# Substitutions in a nanobody modelled against chorismate mutase

The target was chorismate mutase from Micromonosporaceae.

Target sequence: MTTGVTALPPEKFAPDPAGGPCDPLDDLLITLLIDRTLRARDHHAARCEAGLPARKMAWEYAMVKRYAARLGPNGAEIARAVLALAHSGESLPPAA

Starting nanobody, numbered sequentially along the chain: QVQLVESGGRLVQTGGSLRLSCAASGDIGKIDEMGWFRQAPGKEREFVAAIDSDGSNPYYADSVAGRFTISRDNAKNTVALQMNSLKPEDTAIYYCAADTSPGGFPLDFYWGQGTQVTVSS

The predicted pose of the binder on its target:
Amino acid sequence: MTTGVTALPPEKFAPDPAGGPCDPLDDLLITLLIDRTLRARDHHAARCEAGLPARKMAWEYAMVKRYAARLGPNGAEIARAVLALAHSGESLPPAA
Amino acid sequence: QVQLVESGGRLVQTGGSLRLSCAASGDIGKIDEMGWFRQAPGKEREFVAAIDSDGSNPYYADSVAGRFTISRDNAKNTVALQMNSLKPEDTAIYYCAADTSPGGFPLDFYWGQGTQVTVSS
Repeated sequence: MTTGVTALPPEKFAPDPAGGPCDPLDDLLITLLIDRTLRARDHHAARCEAGLPARKMAWEYAMVKRYAARLGPNGAEIARAVLALAHSGESLPPAA
Repeated sequence: QVQLVESGGRLVQTGGSLRLSCAASGDIGKIDEMGWFRQAPGKEREFVAAIDSDGSNPYYADSVAGRFTISRDNAKNTVALQMNSLKPEDTAIYYCAADTSPGGFPLDFYWGQGTQVTVSS
């Protein structure tokens, strides 16, 4: 038994660090999402300029299935969000 | 909301022909690409054919290229799949699918209920 049983040490209830433990991985993920989005938008623009559709259902469906096969049903939702990001008209910050 | 209703699926013999149709209704102004997918028993749903909004750019899975023809009638808001030289491997439930204009939510395709095509030996 500890001799100095006191209130729980401050460090046990200290505030968590400003960042979470996965912040570096989330930074990498965000960087890849930006790069993928810019590449997809460049490809879509080139197709539109050539008079072709910007999107192809076959490619998008295959991508969603690939994510789901590796990540499960939540992977399909992630894939669809990645596609929505690529298709939005909103500006992105410049790549770092 | 968009609703898709397929029709035309039936039993045909190998080498035969069949035409499927899909009628779109509801908020059809946001539909971009329309197409067909199929699912055979015990297999995953797979792409068959699709066509863009003005009907100018059809494309096909390798397994059906040269045998199937997709067409779109924007006046009737329908898409059709002409299937020729049918094989037993073409036996499946055929689903109509529609995608929205770029940047849209929700993120999934709109799907029909499916129509059964059975190709007998």

Every structure and binding outcome described here was predicted by computation, and none was measured in an assay.

## 1. F109S

With F109S in CDR3, the binder was predicted to bind worse than the starting design. Phe109 had rested against the target's Met57 and Tyr61, whereas serine made no lasting contact. A small polar side chain probably could not cover this hydrophobic patch.

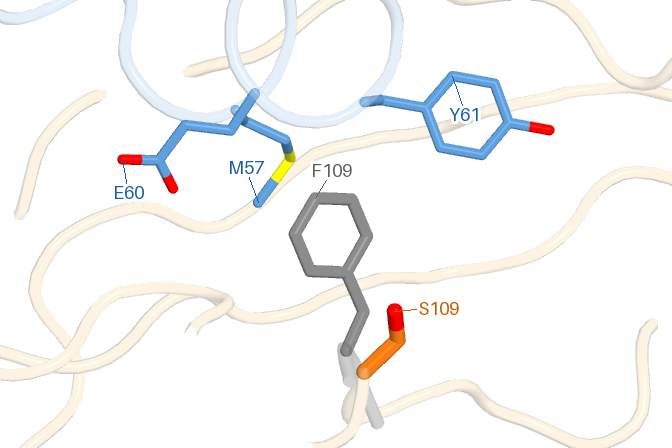
F109S beside target Met57, Glu60 and Tyr61, with the old side chain gray, the new one orange and target residues blue. Each close-up shows one of several predicted models, with close polar atoms joined by dashes; the text goes by what most predictions agree on, which may be fewer bonds.

## 2. L107A

The CDR3 substitution L107A was superior by the score and became the running best. Leucine had touched target Arg80 and Ala84. Alanine instead met target Glu60 and hydrogen-bonded to Arg80 through its backbone, while binder Pro106 reached Ala84. Removing bulk may have let the loop settle more comfortably.

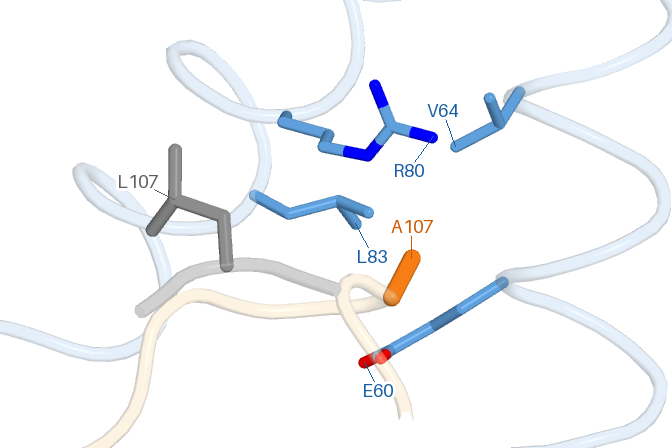
L107A with target Glu60, Val64, Arg80 and Leu83, the old binder overlaid on the new pose.

## 3. F109A

Added to the L107A design, F109A was predicted to bind far worse. Alanine lost the ring's contacts with target Met57 and Tyr61, and binder Pro106 came away from target Leu83, Ala84 and His87. The ring therefore seemed to support neighbouring parts of CDR3 as well.

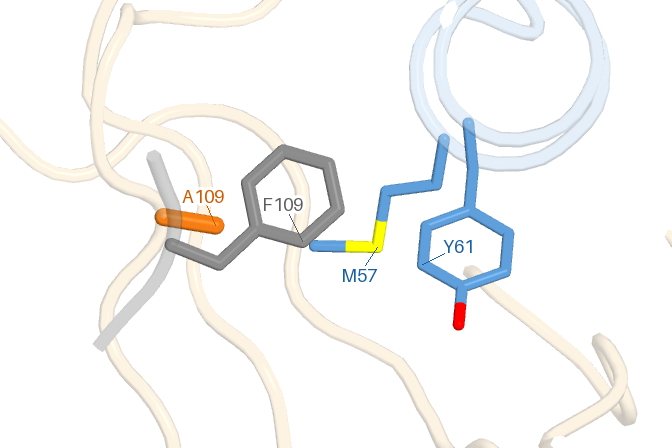
F109A with target Met57 and Tyr61.

## 4. N57D

N57D, in CDR2, left predicted binding about the same and was not kept. Asparagine and aspartate, which are similar in shape, both lay against target Pro53. The added charge apparently mattered little there.

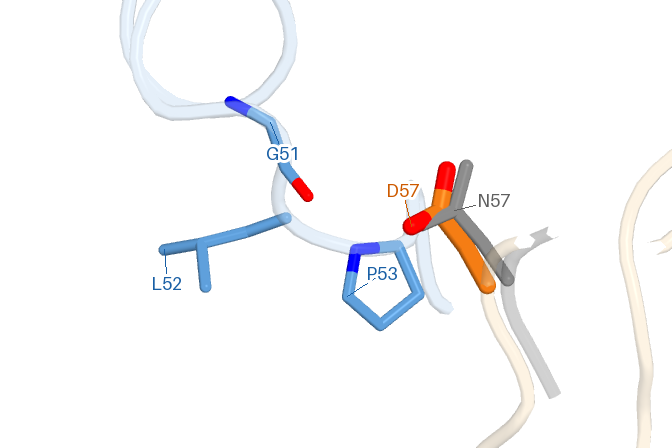
N57D near target Gly51, Leu52 and Pro53.

## 5. Y59F

Y59F, also in CDR2, was inferior to the running best by the score. Tyr59 had contacted target Pro53, Arg55 and Ala58 and hydrogen-bonded to the backbone of Lys56, Met57 and Ala58. Phenylalanine touched Lys56 and Ala58 but lacked the hydroxyl for those bonds, the likely cause of the decline.

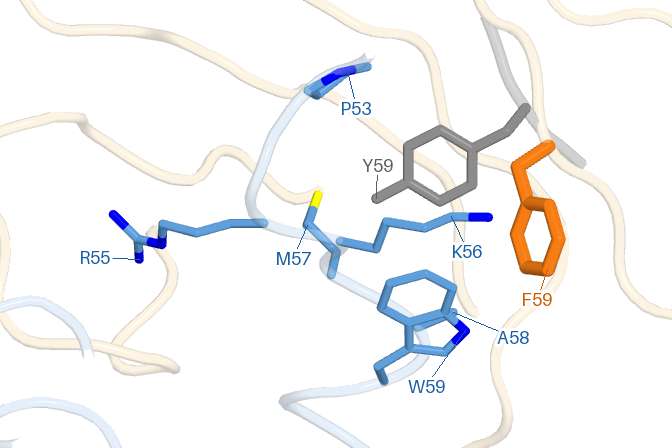
Y59F among target Pro53, Arg55, Lys56, Met57 and Ala58.

## 6. Y59V

The Y59V variant was predicted to bind far worse. Valine kept only a contact with target Arg55, and the binder shifted on the target. Losing both ring and hydroxyl probably removed an anchor that helped set its orientation.

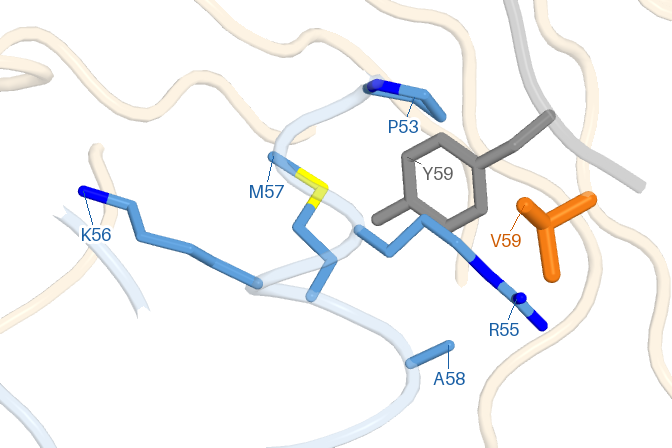
Y59V with target Pro53 and Arg55 through Ala58.

## 7. D108Y

By the score, D108Y in CDR3 was inferior. Asp108 had only grazed target Arg80, while tyrosine leaned on it and hydrogen-bonded to target Glu77. Elsewhere, however, binder Asp32 traded its salt bridge with target Lys56 for one with Arg55, and binder Glu33 lost its bond to the Lys56 backbone. These changes may have outweighed the local gain.

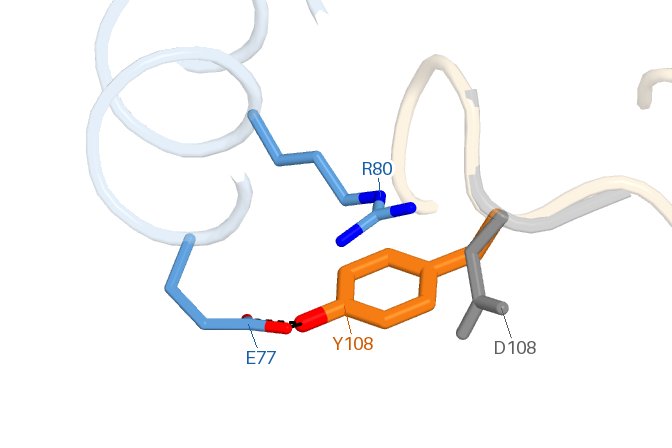
D108Y beside target Glu77 and Arg80.

## 8. G35M

G35M, in CDR1, was predicted to bind far worse than the running best. Gly35 had sat just within reach of target Met57, and the variant could not be placed reliably. Methionine may have been too large for the space, although no dependable contacts were available to confirm this.

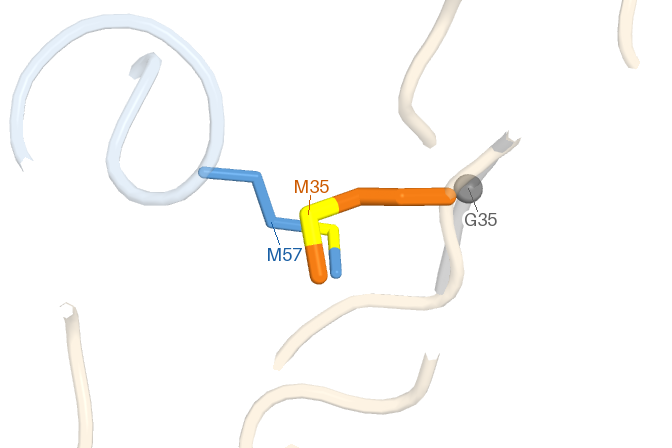
G35M near target Met57, the variant overlaid on the earlier design's pose.

## 9. F109W

F109W proved far inferior by the score. Tryptophan still contacted target Met57 and Tyr61, but the bonds from binder Asp32 and Glu33 to target Lys56 were lost, and binder Ala50 left Met57. Despite some new contacts elsewhere, the larger ring probably disturbed the fit, suggesting that this position needed phenylalanine's particular size and shape.

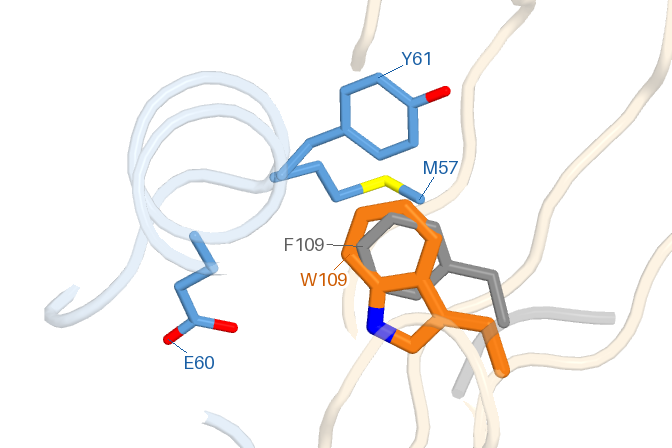
F109W with target Met57, Glu60 and Tyr61.

## 10. D99I

Predicted binding was worse with D99I in CDR3. Asp99 had formed a salt bridge with target Lys56 while lying near the like-charged Glu60. Isoleucine removed that possible repulsion and touched target Arg55 and Met57, but gave up the bridge. Binder Asp32 and Glu33 also lost hold of Lys56, which plausibly cost more than the packing returned.

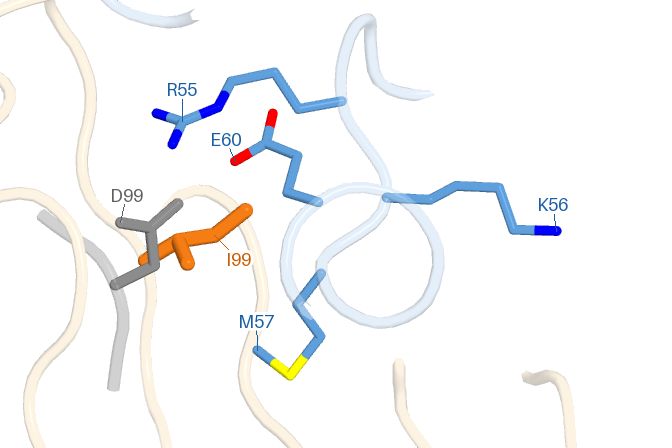
D99I among target Arg55, Lys56, Met57 and Glu60.

## 11. E33K

The charge reversal E33K, in CDR1, was inferior by the score. Glu33 had lain against target Lys56 and Met57 and hydrogen-bonded to their backbone. Lysine touched target Arg55 and Met57 without those bonds and put a positive charge close to Arg55. This basic stretch appeared to prefer an acidic hydrogen-bond acceptor.

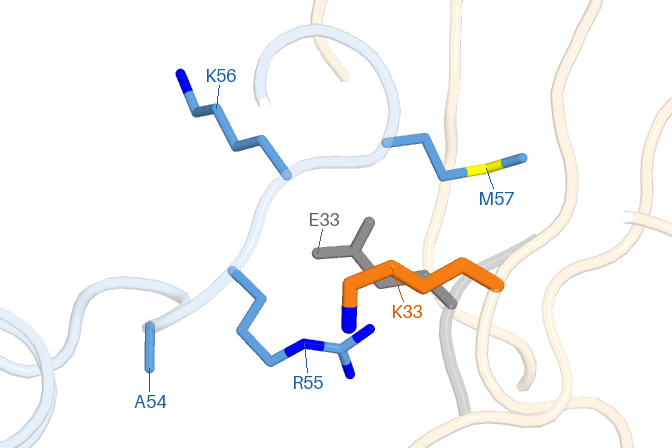
E33K beside target Ala54, Arg55, Lys56 and Met57.

## 12. D32M

D32M, next door in CDR1, was predicted to bind worse. The aspartate's salt bridge with target Lys56 gave way to a faint contact with Arg55, and binder Glu33 lost its bond to the Lys56 backbone. The charge pair had probably helped hold CDR1 against this segment.

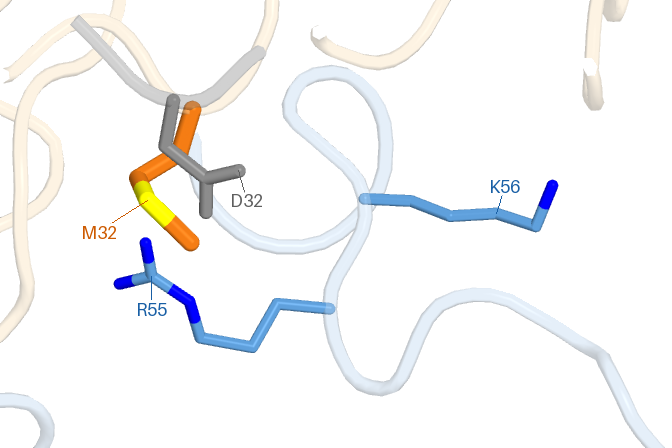
D32M with target Arg55 and Lys56.

## 13. F109Q

The score rated F109Q far inferior to the running best. Glutamine held no stable contact where phenylalanine had met target Met57 and Tyr61, and the binder moved to a different pose. A flexible polar amide seemed a poor replacement for a flat hydrophobic ring.

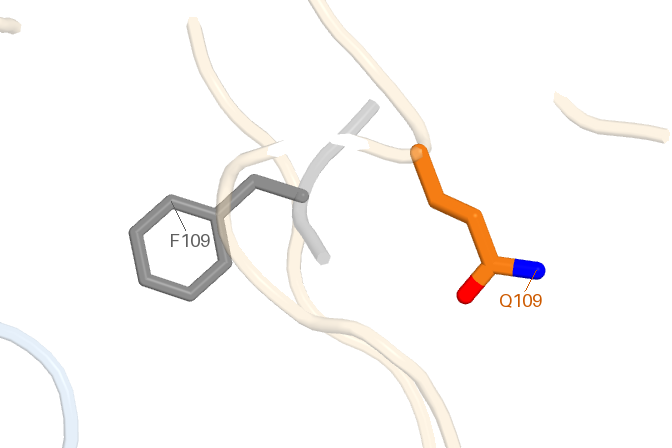
F109Q with the old binder overlaid on the new pose and no target residue near enough to draw.

## 14. F105G

With F105G in CDR3, the nanobody was predicted to bind worse. Phe105 had rested on target Arg80, which glycine did not reach, and binder Asp32 and Glu33 lost their bonds to target Lys56. Both the missing ring and a more flexible loop could have contributed.

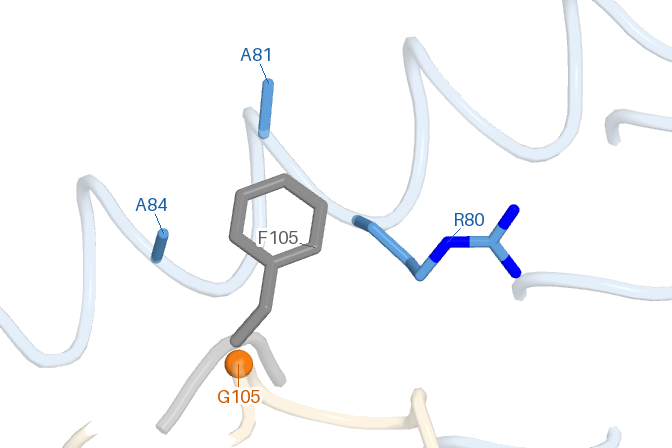
F105G near target Arg80, Ala81 and Ala84.

## 15. N57L

N57L was predicted to bind better and joined L107A in the running best. Leucine kept the asparagine's contact with target Pro53 and extended to Gly51, while binder Ser101 gained a hydrogen bond to target Lys56. Since aspartate had changed little here, a nonpolar surface probably suited this target loop better than either polar group.

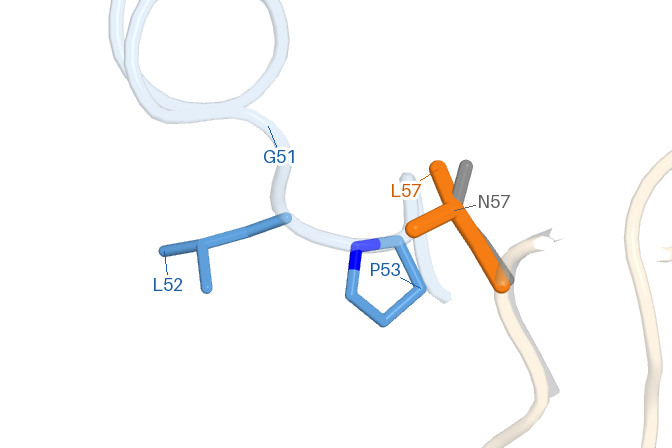
N57L beside target Gly51, Leu52 and Pro53.

## 16. Y59F

Repeated on the design carrying L107A and N57L, Y59F was far inferior by the score. Phenylalanine still touched target Arg55 and Ala58, but lost Pro53 and the hydrogen bonds to the target backbone. This again pointed to the hydroxyl, though the contacts did not explain why the penalty was larger this time.

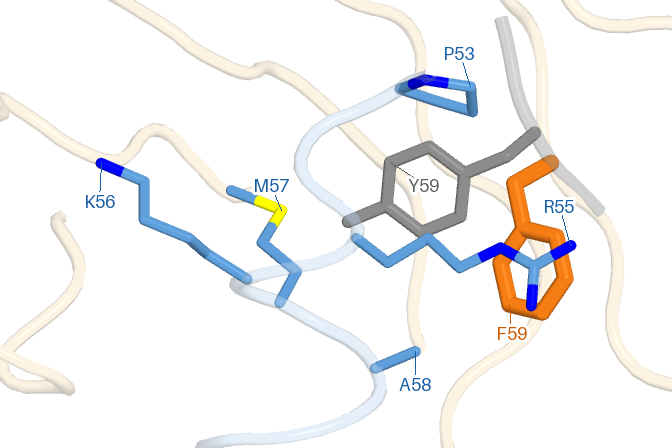
Y59F with target Pro53 and Arg55 through Ala58.

## 17. I28T

I28T, in CDR1, came out about level by the score and was not carried forward. Neither isoleucine nor threonine engaged the target consistently, as expected for a position outside the interface.

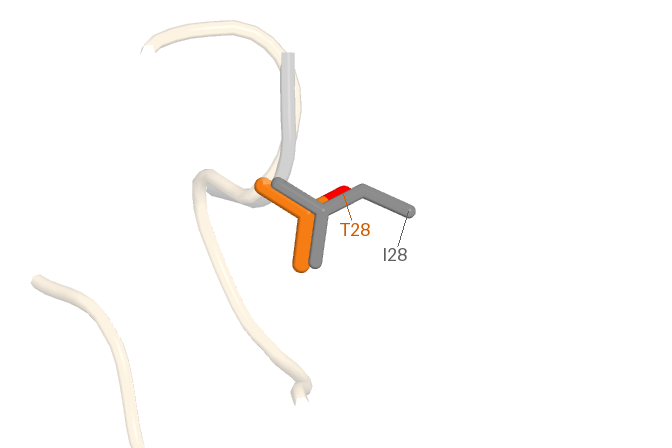
I28T, with no target residue close enough to show.

## 18. Y59W

The Y59W variant was predicted to bind far worse. Tryptophan contacted target Pro53 and Arg55 but made none of tyrosine's backbone hydrogen bonds, and binder Glu33 lost its bond to target Lys56. The indole presumably could not place a polar group where the hydroxyl had been.

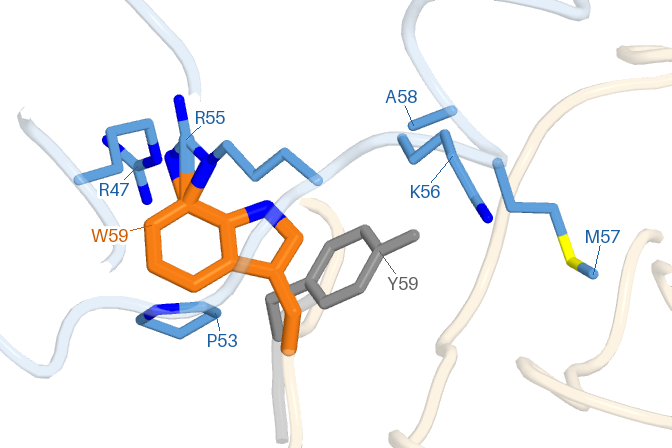
Y59W among target Arg47, Pro53 and Arg55 through Ala58.

## 19. E33F

E33F was far inferior to the running best by the score. Glutamate had bonded to the backbone of target Lys56 and Met57, whereas the variant had no trustworthy pose from which to read contacts. A bulky ring unable to make those bonds was a plausible cause.

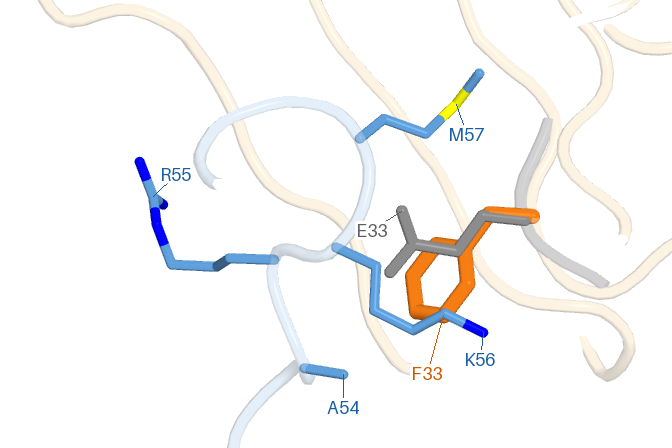
E33F near target Ala54 through Met57, the variant overlaid on the earlier design's pose.

## The final design and what the target favored

The best design overall carried L107A and N57L. It was predicted to bind far better than the start, and its interface was modelled with confidence.

Final sequence: QVQLVESGGRLVQTGGSLRLSCAASGDIGKIDEMGWFRQAPGKEREFVAAIDSDGSLPYYADSVAGRFTISRDNAKNTVALQMNSLKPEDTAIYYCAADTSPGGFPADFYWGQGTQVTVSS

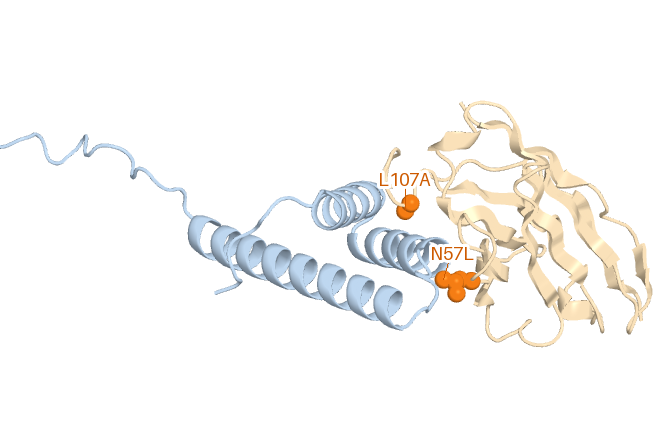
The final complex, with the target pale blue, the binder pale orange and the L107A and N57L side chains as orange spheres.

The predictions favored a binder that gripped target Lys56, Met57 and Ala58 with well-placed polar groups. Binder Tyr59 and Glu33 bonded to that backbone, while Asp32 and Asp99 paired with the lysine's charge. Alongside, target Met57 and Tyr61 called for phenylalanine at binder position 109, with the framework's Phe37 and Trp111, which were never varied, adding to the same patch. The models also preferred leucine at binder position 57, a small alanine at 107 and the retained ring at 105.

The changes to avoid in the binder, according to these predictions, were replacing Tyr59 or Phe109, even with another aromatic residue, removing the acids at 32, 33 or 99, and adding bulk at 35 or 108. New local contacts did not pay when they came with a weaker hold on target Lys56.